# Designing a minibinder against a folate-pathway kinase

A histidine on a strand, with proline-bearing loops on either side, gives this binding site its character. The target is the bacterial enzyme 2-amino-4-hydroxy-6-hydroxymethyldihydropteridine pyrophosphokinase, and the binder has 73 residues. Every structure and outcome here is a computed prediction, with no binding experiment behind it.

Target sequence: MKNIAYIGIGSNLGDKIKYCNEAIKEISKYKENVILDQSSFYRTEPWGKEDQDWFINCVIKLQTTLIVLDLFKVLQEIETKFKRVKRDRWGPRTIDIDVLFFNNEVINKPEVHIPHPMIQARKFVLVPLNEICPEFIHPVLNKSVRELLKKTIDDKEVIRIEKEDQ

Starting binder: DEDEKKDIEPDDTPEDLIDKMFDTIEYIENNIIKIQLAIEYPKSKSPLSIEENIKNIEILMKKLIRLYTRLKQ

Folding the sequences together gives this model.
């Protein structure tokens, strides 16, 4: 069975665009996975620590035959791979990979939440999602991605990186 | 619980344990947000369960305690 997932990818350390591209390549190495679409990269203002560097964020549309829990395990393994290869002990995270949507499923387990609980509150998620699936309806909030972006109170900056500048 | 005990590996370094503690805190935050969404959107076609998220938080708090206990060894 072929499933549709939307995956958020971000980096705030090192060669951020390169790390995001490498993470996407690692995801696509699985025979179960096919990248159907990818948003632009965005330079995004960080949440939390005031002296944290800006992120690079994007979203991909993934077709997968993996069930959702196996997809989570695969994505966690890929995140860990980047930490071990590029990790300076206890530094910022090289790569973050989050499952945003998986079909129209709602999953609520201790360490697995789908849809991702912060989608409606984070422009660094909503802006790239809006680029590739503006009409997708959030199964809990019953609003399109476009509507969520319009209603969000997140005032952080999200700046699209043009393809010729990548 | 057997699965809970497997979350901590015999060869986890202090750095590994601290990373797992931060991840566990993030998971707790996600469950808290789900409780907030359940309050904010009570009439969703896919309703959220506050009780499930409270139970999830209890599980995660126990994991956090196990990680801390191991870190202190």
């Amino acid at each position: 069975m072929k499933n549709i997932a939307y995956i958020g990818i971000g980096s705030n350390l090192g060669d951020k665009i390169k790390y995001c591209n490498e993470a996407i390549k690692e995801i696509s190495k699985y025979k179960e996975n096919v990248i159907l679409d990818q948003s632009s990269f965005y330079r995004t203002e960080p949440w939390g620590k005031e002296d944290q560097d800006w992120f690079i964020n994007c979203v991909i549309k993934l077709q997968t035959t993996l069930i959702v829990l196996d997809l989570f395990k695969v994505l966690q393994e890929i995140e860990t791979k980047f930490k071990r290869v590029k990790r300076d002990r206890w530094g910022p995270r090289t790569i973050d990979i989050d499952v945003l949507f998986f079909n129209n499923e709602v999953i609520n387990k201790p360490e697995v939440h789908i849809p991702h609980p912060m989608i409606q509150a984070r422009k660094f998620v909503l802006v790239p999602l809006n680029e590739i699936c503006p009409e997708f309806i959030h199964p809990v909030l019953n609003k399109s991605v476009r509507e969520l972006l319009k209603k969000t109170i997140d005032d952080k900056e999200v700046i699209r990186i043009e393809k010729e500048d990548q | 619980d057997e699965d809970e005990k497997k979350d901590i590996e015999p060869d986890d370094t202090p750095e590994d344990l601290i990373d797992k503690m931060f991840d566990t805190i993030e998971y707790i935050e996600n469950n808290i947000i789900k409780i907030q969404l359940a309050i904010e959107y009570p009439k969703s076609k896919s309703p959220l369960s506050i009780e499930e998220n409270i139970k999830n938080i209890e599980i995660l708090m126990k994991k956090l305690i196990r990680l801390y206990t191991r870190l202190k060894q």

The binder's helix 2 lies across that histidine, the target's His113. A binder loop passes the target's Val106, Val140 and Leu141, and helix 3 meets its Asn108, Pro110 and Glu111. Each design mutates the baseline, the best binder so far, and is compared with it.

## The binder's loop and helix 3

The first design carries Ser46Lys, in the loop. The serine rests against the target's Val106 and hydrogen bonds to the backbone of Pro139. Computed binding goes up, and this becomes the baseline. Lysine keeps the Val106 contact but bonds to the backbone of Asn104 instead. Its long stem probably lets it lie along the valine while its tip reaches a new partner.

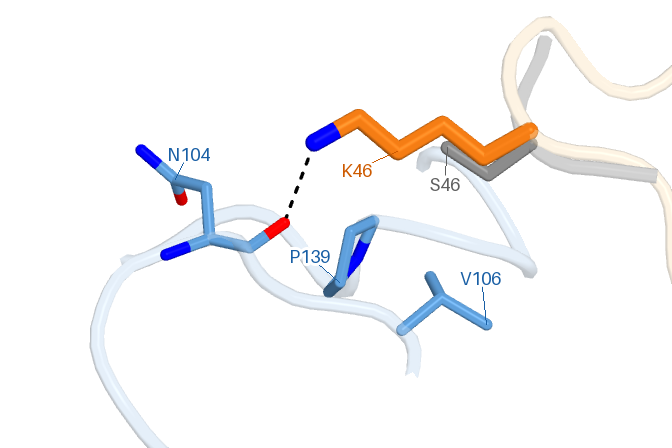
Ser46Lys beside the target's Asn104, Val106 and Pro139, with the old side chain in gray, the new one in orange and target residues in blue. Throughout, dashed lines are the polar contacts of just the one model drawn; only those that persist from model to model count as bonds in the text.

Further along the loop, Leu48Pro replaces a leucine that leans on the target's Val140. Predicted affinity is much lower. Proline still touches Val140, so the contacts don't explain the drop; its rigid ring may restrict the loop's shape.

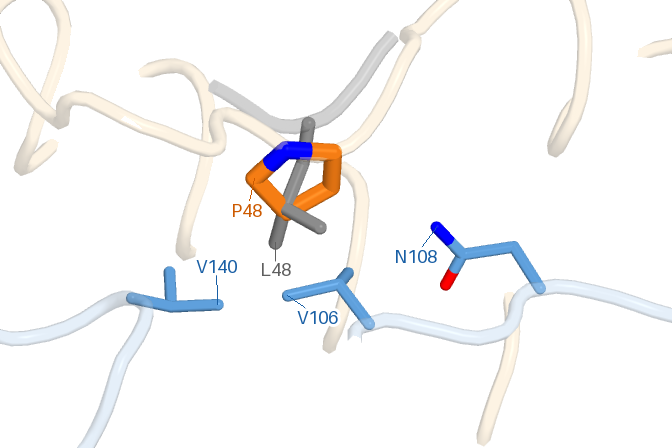
Leu48Pro with the target's Val106, Asn108 and Val140.

Leu60Gln changes a helix 3 residue nestled against the target's Pro110 and Glu111. The mutation is predicted to be severely damaging, and the complex can no longer be modelled reliably. A polar amide is likely a poor substitute for leucine against a proline ring.

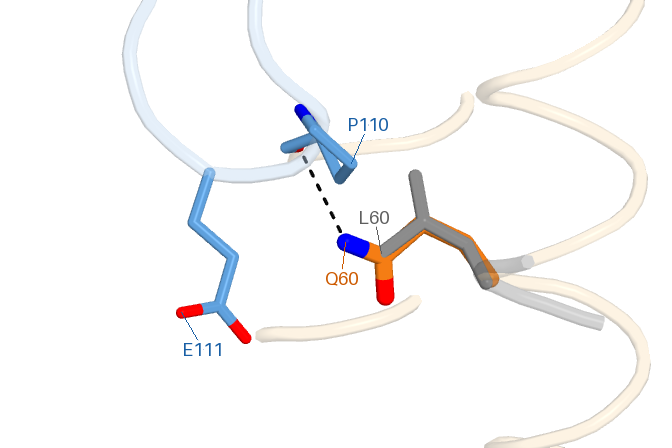
Leu60Gln with the target's Pro110 and Glu111.

Back in the loop, Tyr41Val removes an aromatic ring that covers the target's Leu141. This design is inferior by the score. Valine only grazes Val140 and Leu141, suggesting that it is too short to do the same job.

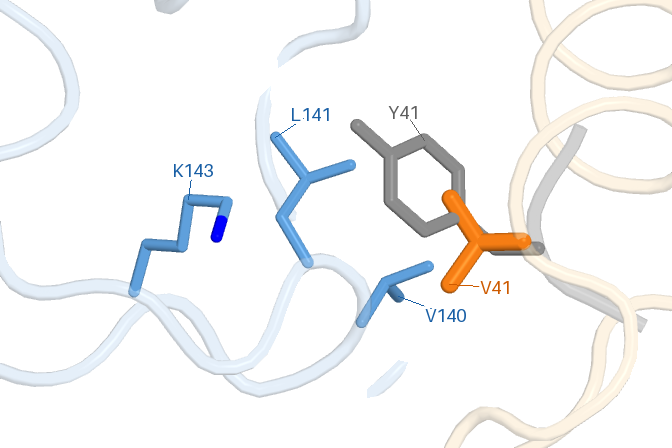
Tyr41Val with the target's Val140, Leu141 and Lys143.

Glu52Gln and Asn53Ser arrive together in helix 3, where both original residues hydrogen bond to the target's Asn108. The pair is predicted to be advantageous, and both join the baseline. Ser53 keeps its bond, while Gln52 mostly lets go. The binder's Lys34 now bonds to Asn108 as it leaves Pro117, and Asn30 takes over from Asn31 in bonding to His113. The rearrangement may help, but neither mutation can be credited alone.

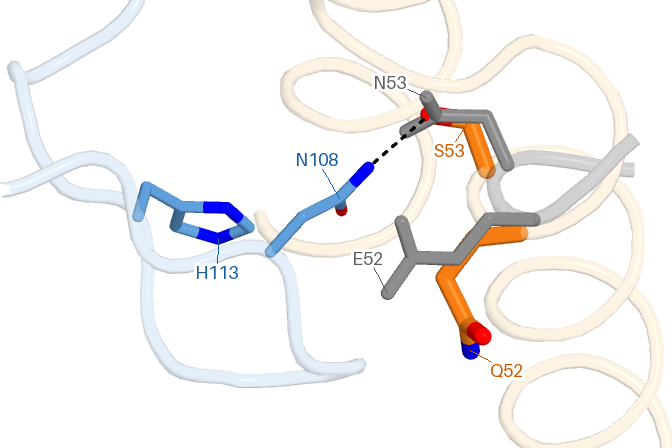
Glu52Gln and Asn53Ser with the target's Asn108 and His113.

Ser44Arg alters a loop serine that hydrogen bonds to the backbone of the target's Val140. Computed binding falls sharply. Arginine lies against Val140 without making that bond, the binder's Lys34 loses Asn108, and its Glu26 sits near the like-charged Asp98 of the target. A short hydroxyl side chain seems better suited to this close approach.

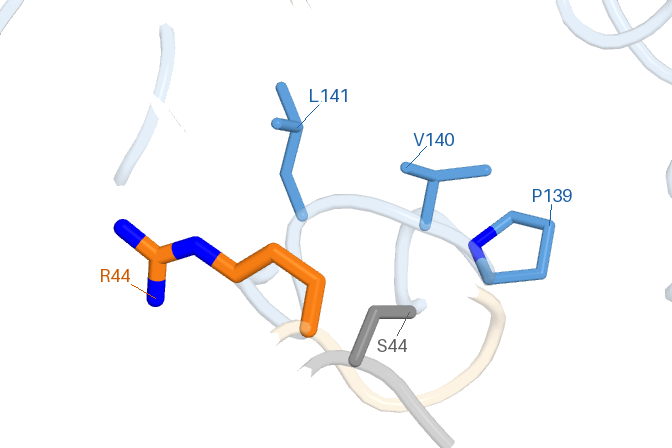
Ser44Arg with the target's Pro139, Val140 and Leu141.

The next design combines Leu60Tyr and Lys63Glu in helix 3. The leucine touches the target's Pro110 and Glu111, and the lysine forms a salt bridge with Glu111. The combination is computed to be highly unfavorable, with no dependable binding geometry. Tyrosine may be too bulky, and glutamate could turn attraction into repulsion; either might be responsible.

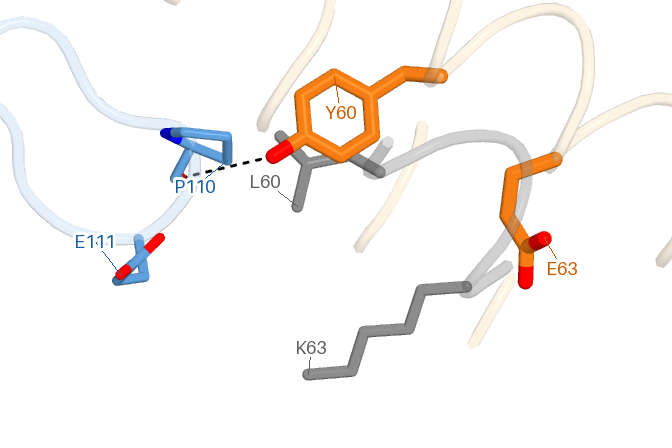
Leu60Tyr and Lys63Glu with the target's Pro110 and Glu111.

## Helix 1 and the patch around the target's Asn108

Glu4Gly strips a side chain from helix 1 that has no consistent contact with the target. The change is predicted to be tolerated, with no clear gain, so the baseline stays. Glycine just brushes the target's Lys73 and Gln76, and a salt bridge from the binder's Asp23 to the target's Lys83 disappears. This edge of the interface appears to contribute little.

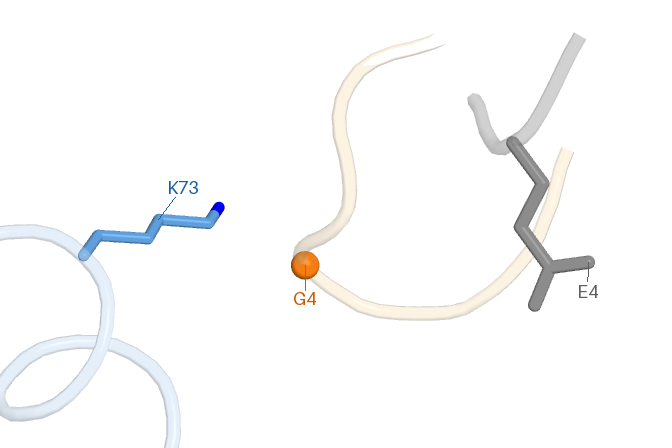
Glu4Gly near the target's Lys73, with the old binder laid onto the new pose.

Another design pairs Asn56Lys with Leu60Tyr. In the baseline, Asn56 hydrogen bonds to the target's Asn108 and the backbone of Lys109 and, like Leu60, sits against Pro110. Predicted affinity is far lower, and the binder's placement becomes uncertain. Two larger side chains may crowd the proline, though their effects cannot be separated.

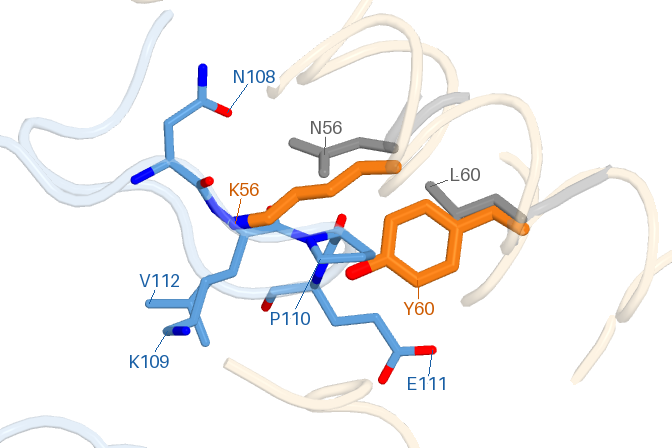
Asn56Lys and Leu60Tyr with target residues Asn108 through Val112, the variant laid onto the earlier design's pose.

In helix 2, Lys34Tyr replaces a lysine that hydrogen bonds to the target's Asn108, His113 and the backbone of Lys109. The design is superior by the score and becomes the baseline. Tyrosine fits against Asn108, His113 and Pro117 and bonds to the backbone of Ile114 and Pro115. The binder's Asn31 also regains His113 as Asn30 gives up its bond. A broad ring with a polar tip plausibly suits a surface offering both other rings and exposed backbone.

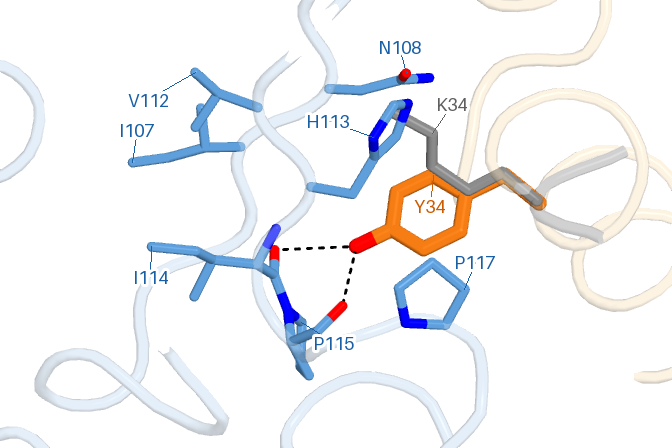
Lys34Tyr among target residues including Asn108, His113, Ile114, Pro115 and Pro117.

Leu37Asn and Asn56His change helices 2 and 3 at once. The leucine skims the target's Pro117, Gln120 and Leu141, while the asparagine bonds to Asn108 and touches Lys109 and Pro110. Computed binding goes down steeply. Yet Asn37 gains hydrogen bonds to Gln120 and the Pro117 backbone, and His56 keeps the Asn108 bond. The cost may lie elsewhere: the binder's Ile59 leaves Pro110, and its Glu26 approaches the target's Asp98. Extra hydrogen bonds do not guarantee a better design.

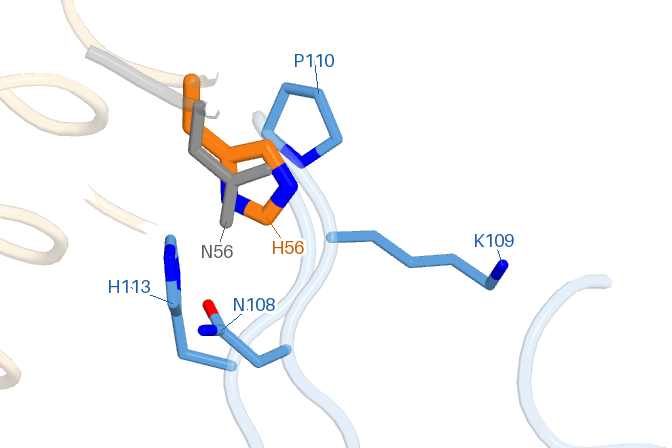
Asn56His with the target's Asn108, Lys109, Pro110 and His113.

## Helix 2 and the loop that follows it

Tyr34His comes with Leu48Asn. The tyrosine spans the target's Asn108, His113 and Pro117 and bonds to nearby backbone, while the leucine touches Val140. Together they are predicted to be very damaging. His34 retains only the His113 contact, Asn48 makes just glancing contacts, and the binder's Ser44 no longer nestles against Val140. Losses at either position could account for the result.

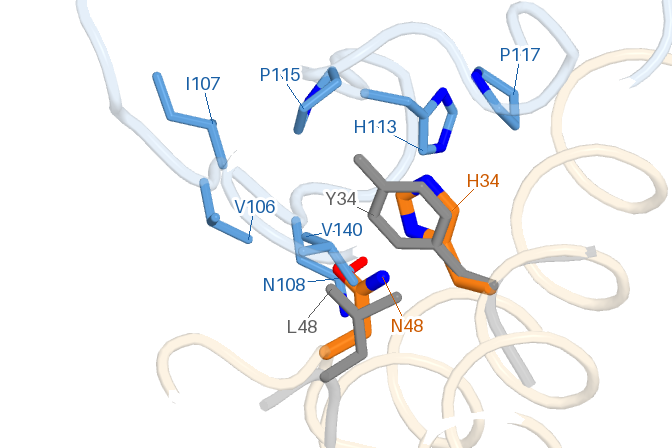
Tyr34His and Leu48Asn among target residues including His113, Pro117 and Val140.

Tyr27Trp enlarges a helix 2 ring that lies against the target's Glu111. Predicted affinity is essentially unchanged, and tyrosine stays. Tryptophan makes the same contact while the binder's Leu60 loses its own with Glu111, so the larger ring seems to add nothing overall.

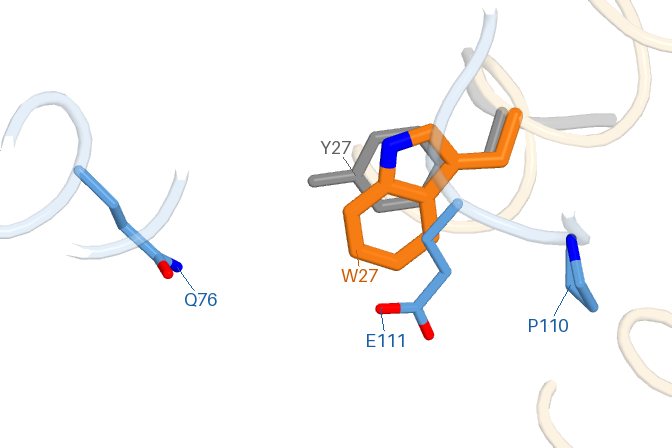
Tyr27Trp with the target's Gln76, Pro110 and Glu111.

Tyr34Met and Tyr41Asn remove two rings, one from the target's His113 patch and one from its Leu141. The swap is computed to be unfavorable. Methionine preserves the packing on Asn108, His113 and Pro117 but loses the bonds to the Ile114 and Pro115 backbone. Asn41 hardly reaches Leu141, echoing valine at that position. Both changes may contribute.

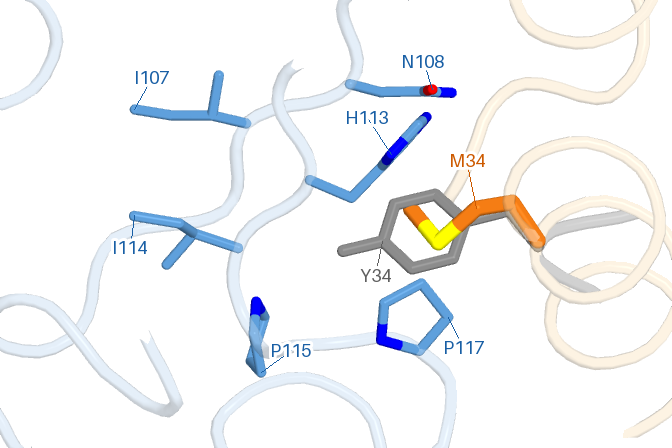
Tyr34Met among target residues including His113, Ile114, Pro115 and Pro117.

Asn30Leu, in helix 2, is paired with Lys46Gln, in the loop. The asparagine rests on the target's His113 and Pro117, and the lysine on Val106, with its bond to the Asn104 backbone. By the score, this design is greatly inferior. It yields no trustworthy model of the complex, so contacts cannot show which mutation is at fault.

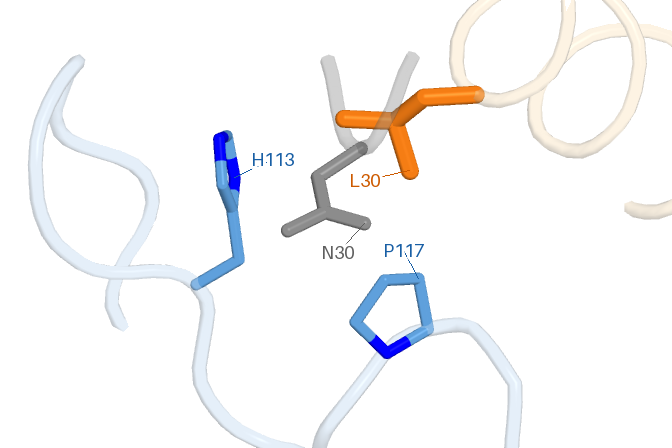
Asn30Leu with the target's His113 and Pro117.

Leu48Thr puts a smaller, partly polar residue in place of the leucine beside the target's Val140. Computed binding holds about level, and the baseline keeps leucine. Threonine maintains the contact, perhaps through its methyl group, without proline's backbone restriction. The binder's Lys46 picks up the target's Pro139, while Ser44 loses some packing on Val140.

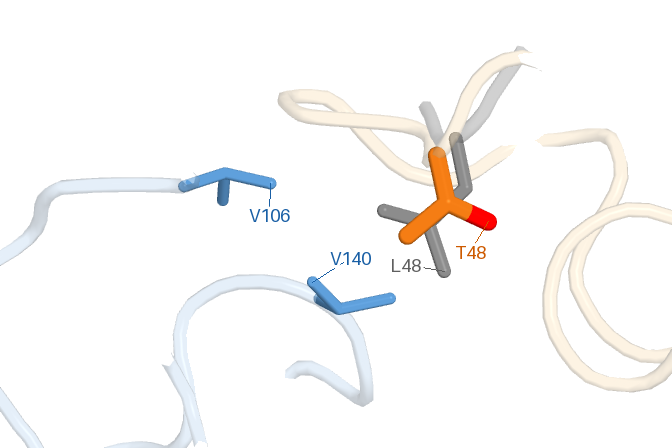
Leu48Thr with the target's Val106 and Val140.

Ser44Met and Asn56Lys lengthen two short polar residues, which hydrogen bond to the target's Val140 backbone and Asn108, respectively. Predicted affinity drops a long way, and no convincing bound arrangement emerges. Crowding at either spot is plausible and would fit the earlier designs with larger residues there, although position 56 is never changed alone.

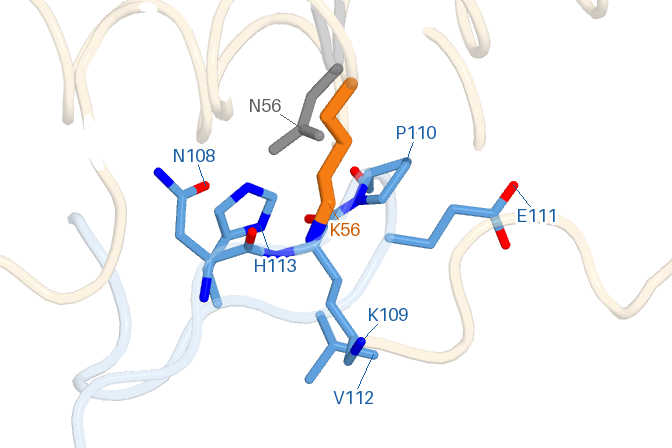
Asn56Lys with target residues Asn108 through His113, the variant laid onto the earlier design's pose.

## What this target wants

The best design carries Lys34Tyr, Ser46Lys, Glu52Gln and Asn53Ser. Its interface is modelled with confidence, and its predicted binding is far better than that of the starting binder.

Final binder: DEDEKKDIEPDDTPEDLIDKMFDTIEYIENNIIYIQLAIEYPKSKKPLSIEQSIKNIEILMKKLIRLYTRLKQ

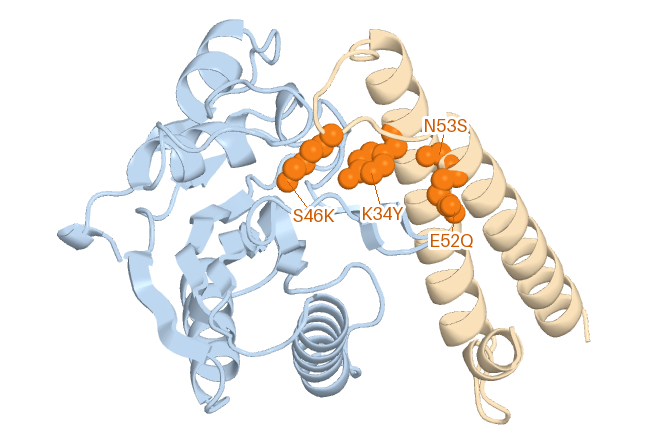
The final complex, with the target in pale blue, the binder in pale orange and side chains that differ from the start as orange spheres.

In helix 2, the predictions favor tyrosine at binder position 34, packing against the target's His113 and Pro117 while bonding to backbone. Asn30, Asn31 and Ile33 complete that face, and position 27 accepts either tyrosine or tryptophan.

In the binder's loop, they favor a large ring at 41 over the target's Leu141, a small hydrogen-bonding serine at 44, and lysine at 46 reaching past Val106. Leucine or threonine serves at 48.

In helix 3, they favor leucine at 60 against the target's Pro110, and glutamine at 52 together with serine at 53 near Asn108. Asn56 and the Lys63 salt bridge to the target's Glu111 look worth keeping, though that evidence comes only from paired mutations.

The predictions argue against proline at binder position 48, long side chains at 44, smaller ones at 41 and polar replacements at 60. More tentatively, they discourage added bulk at 56 or 60 and a negative charge facing the target's Glu111.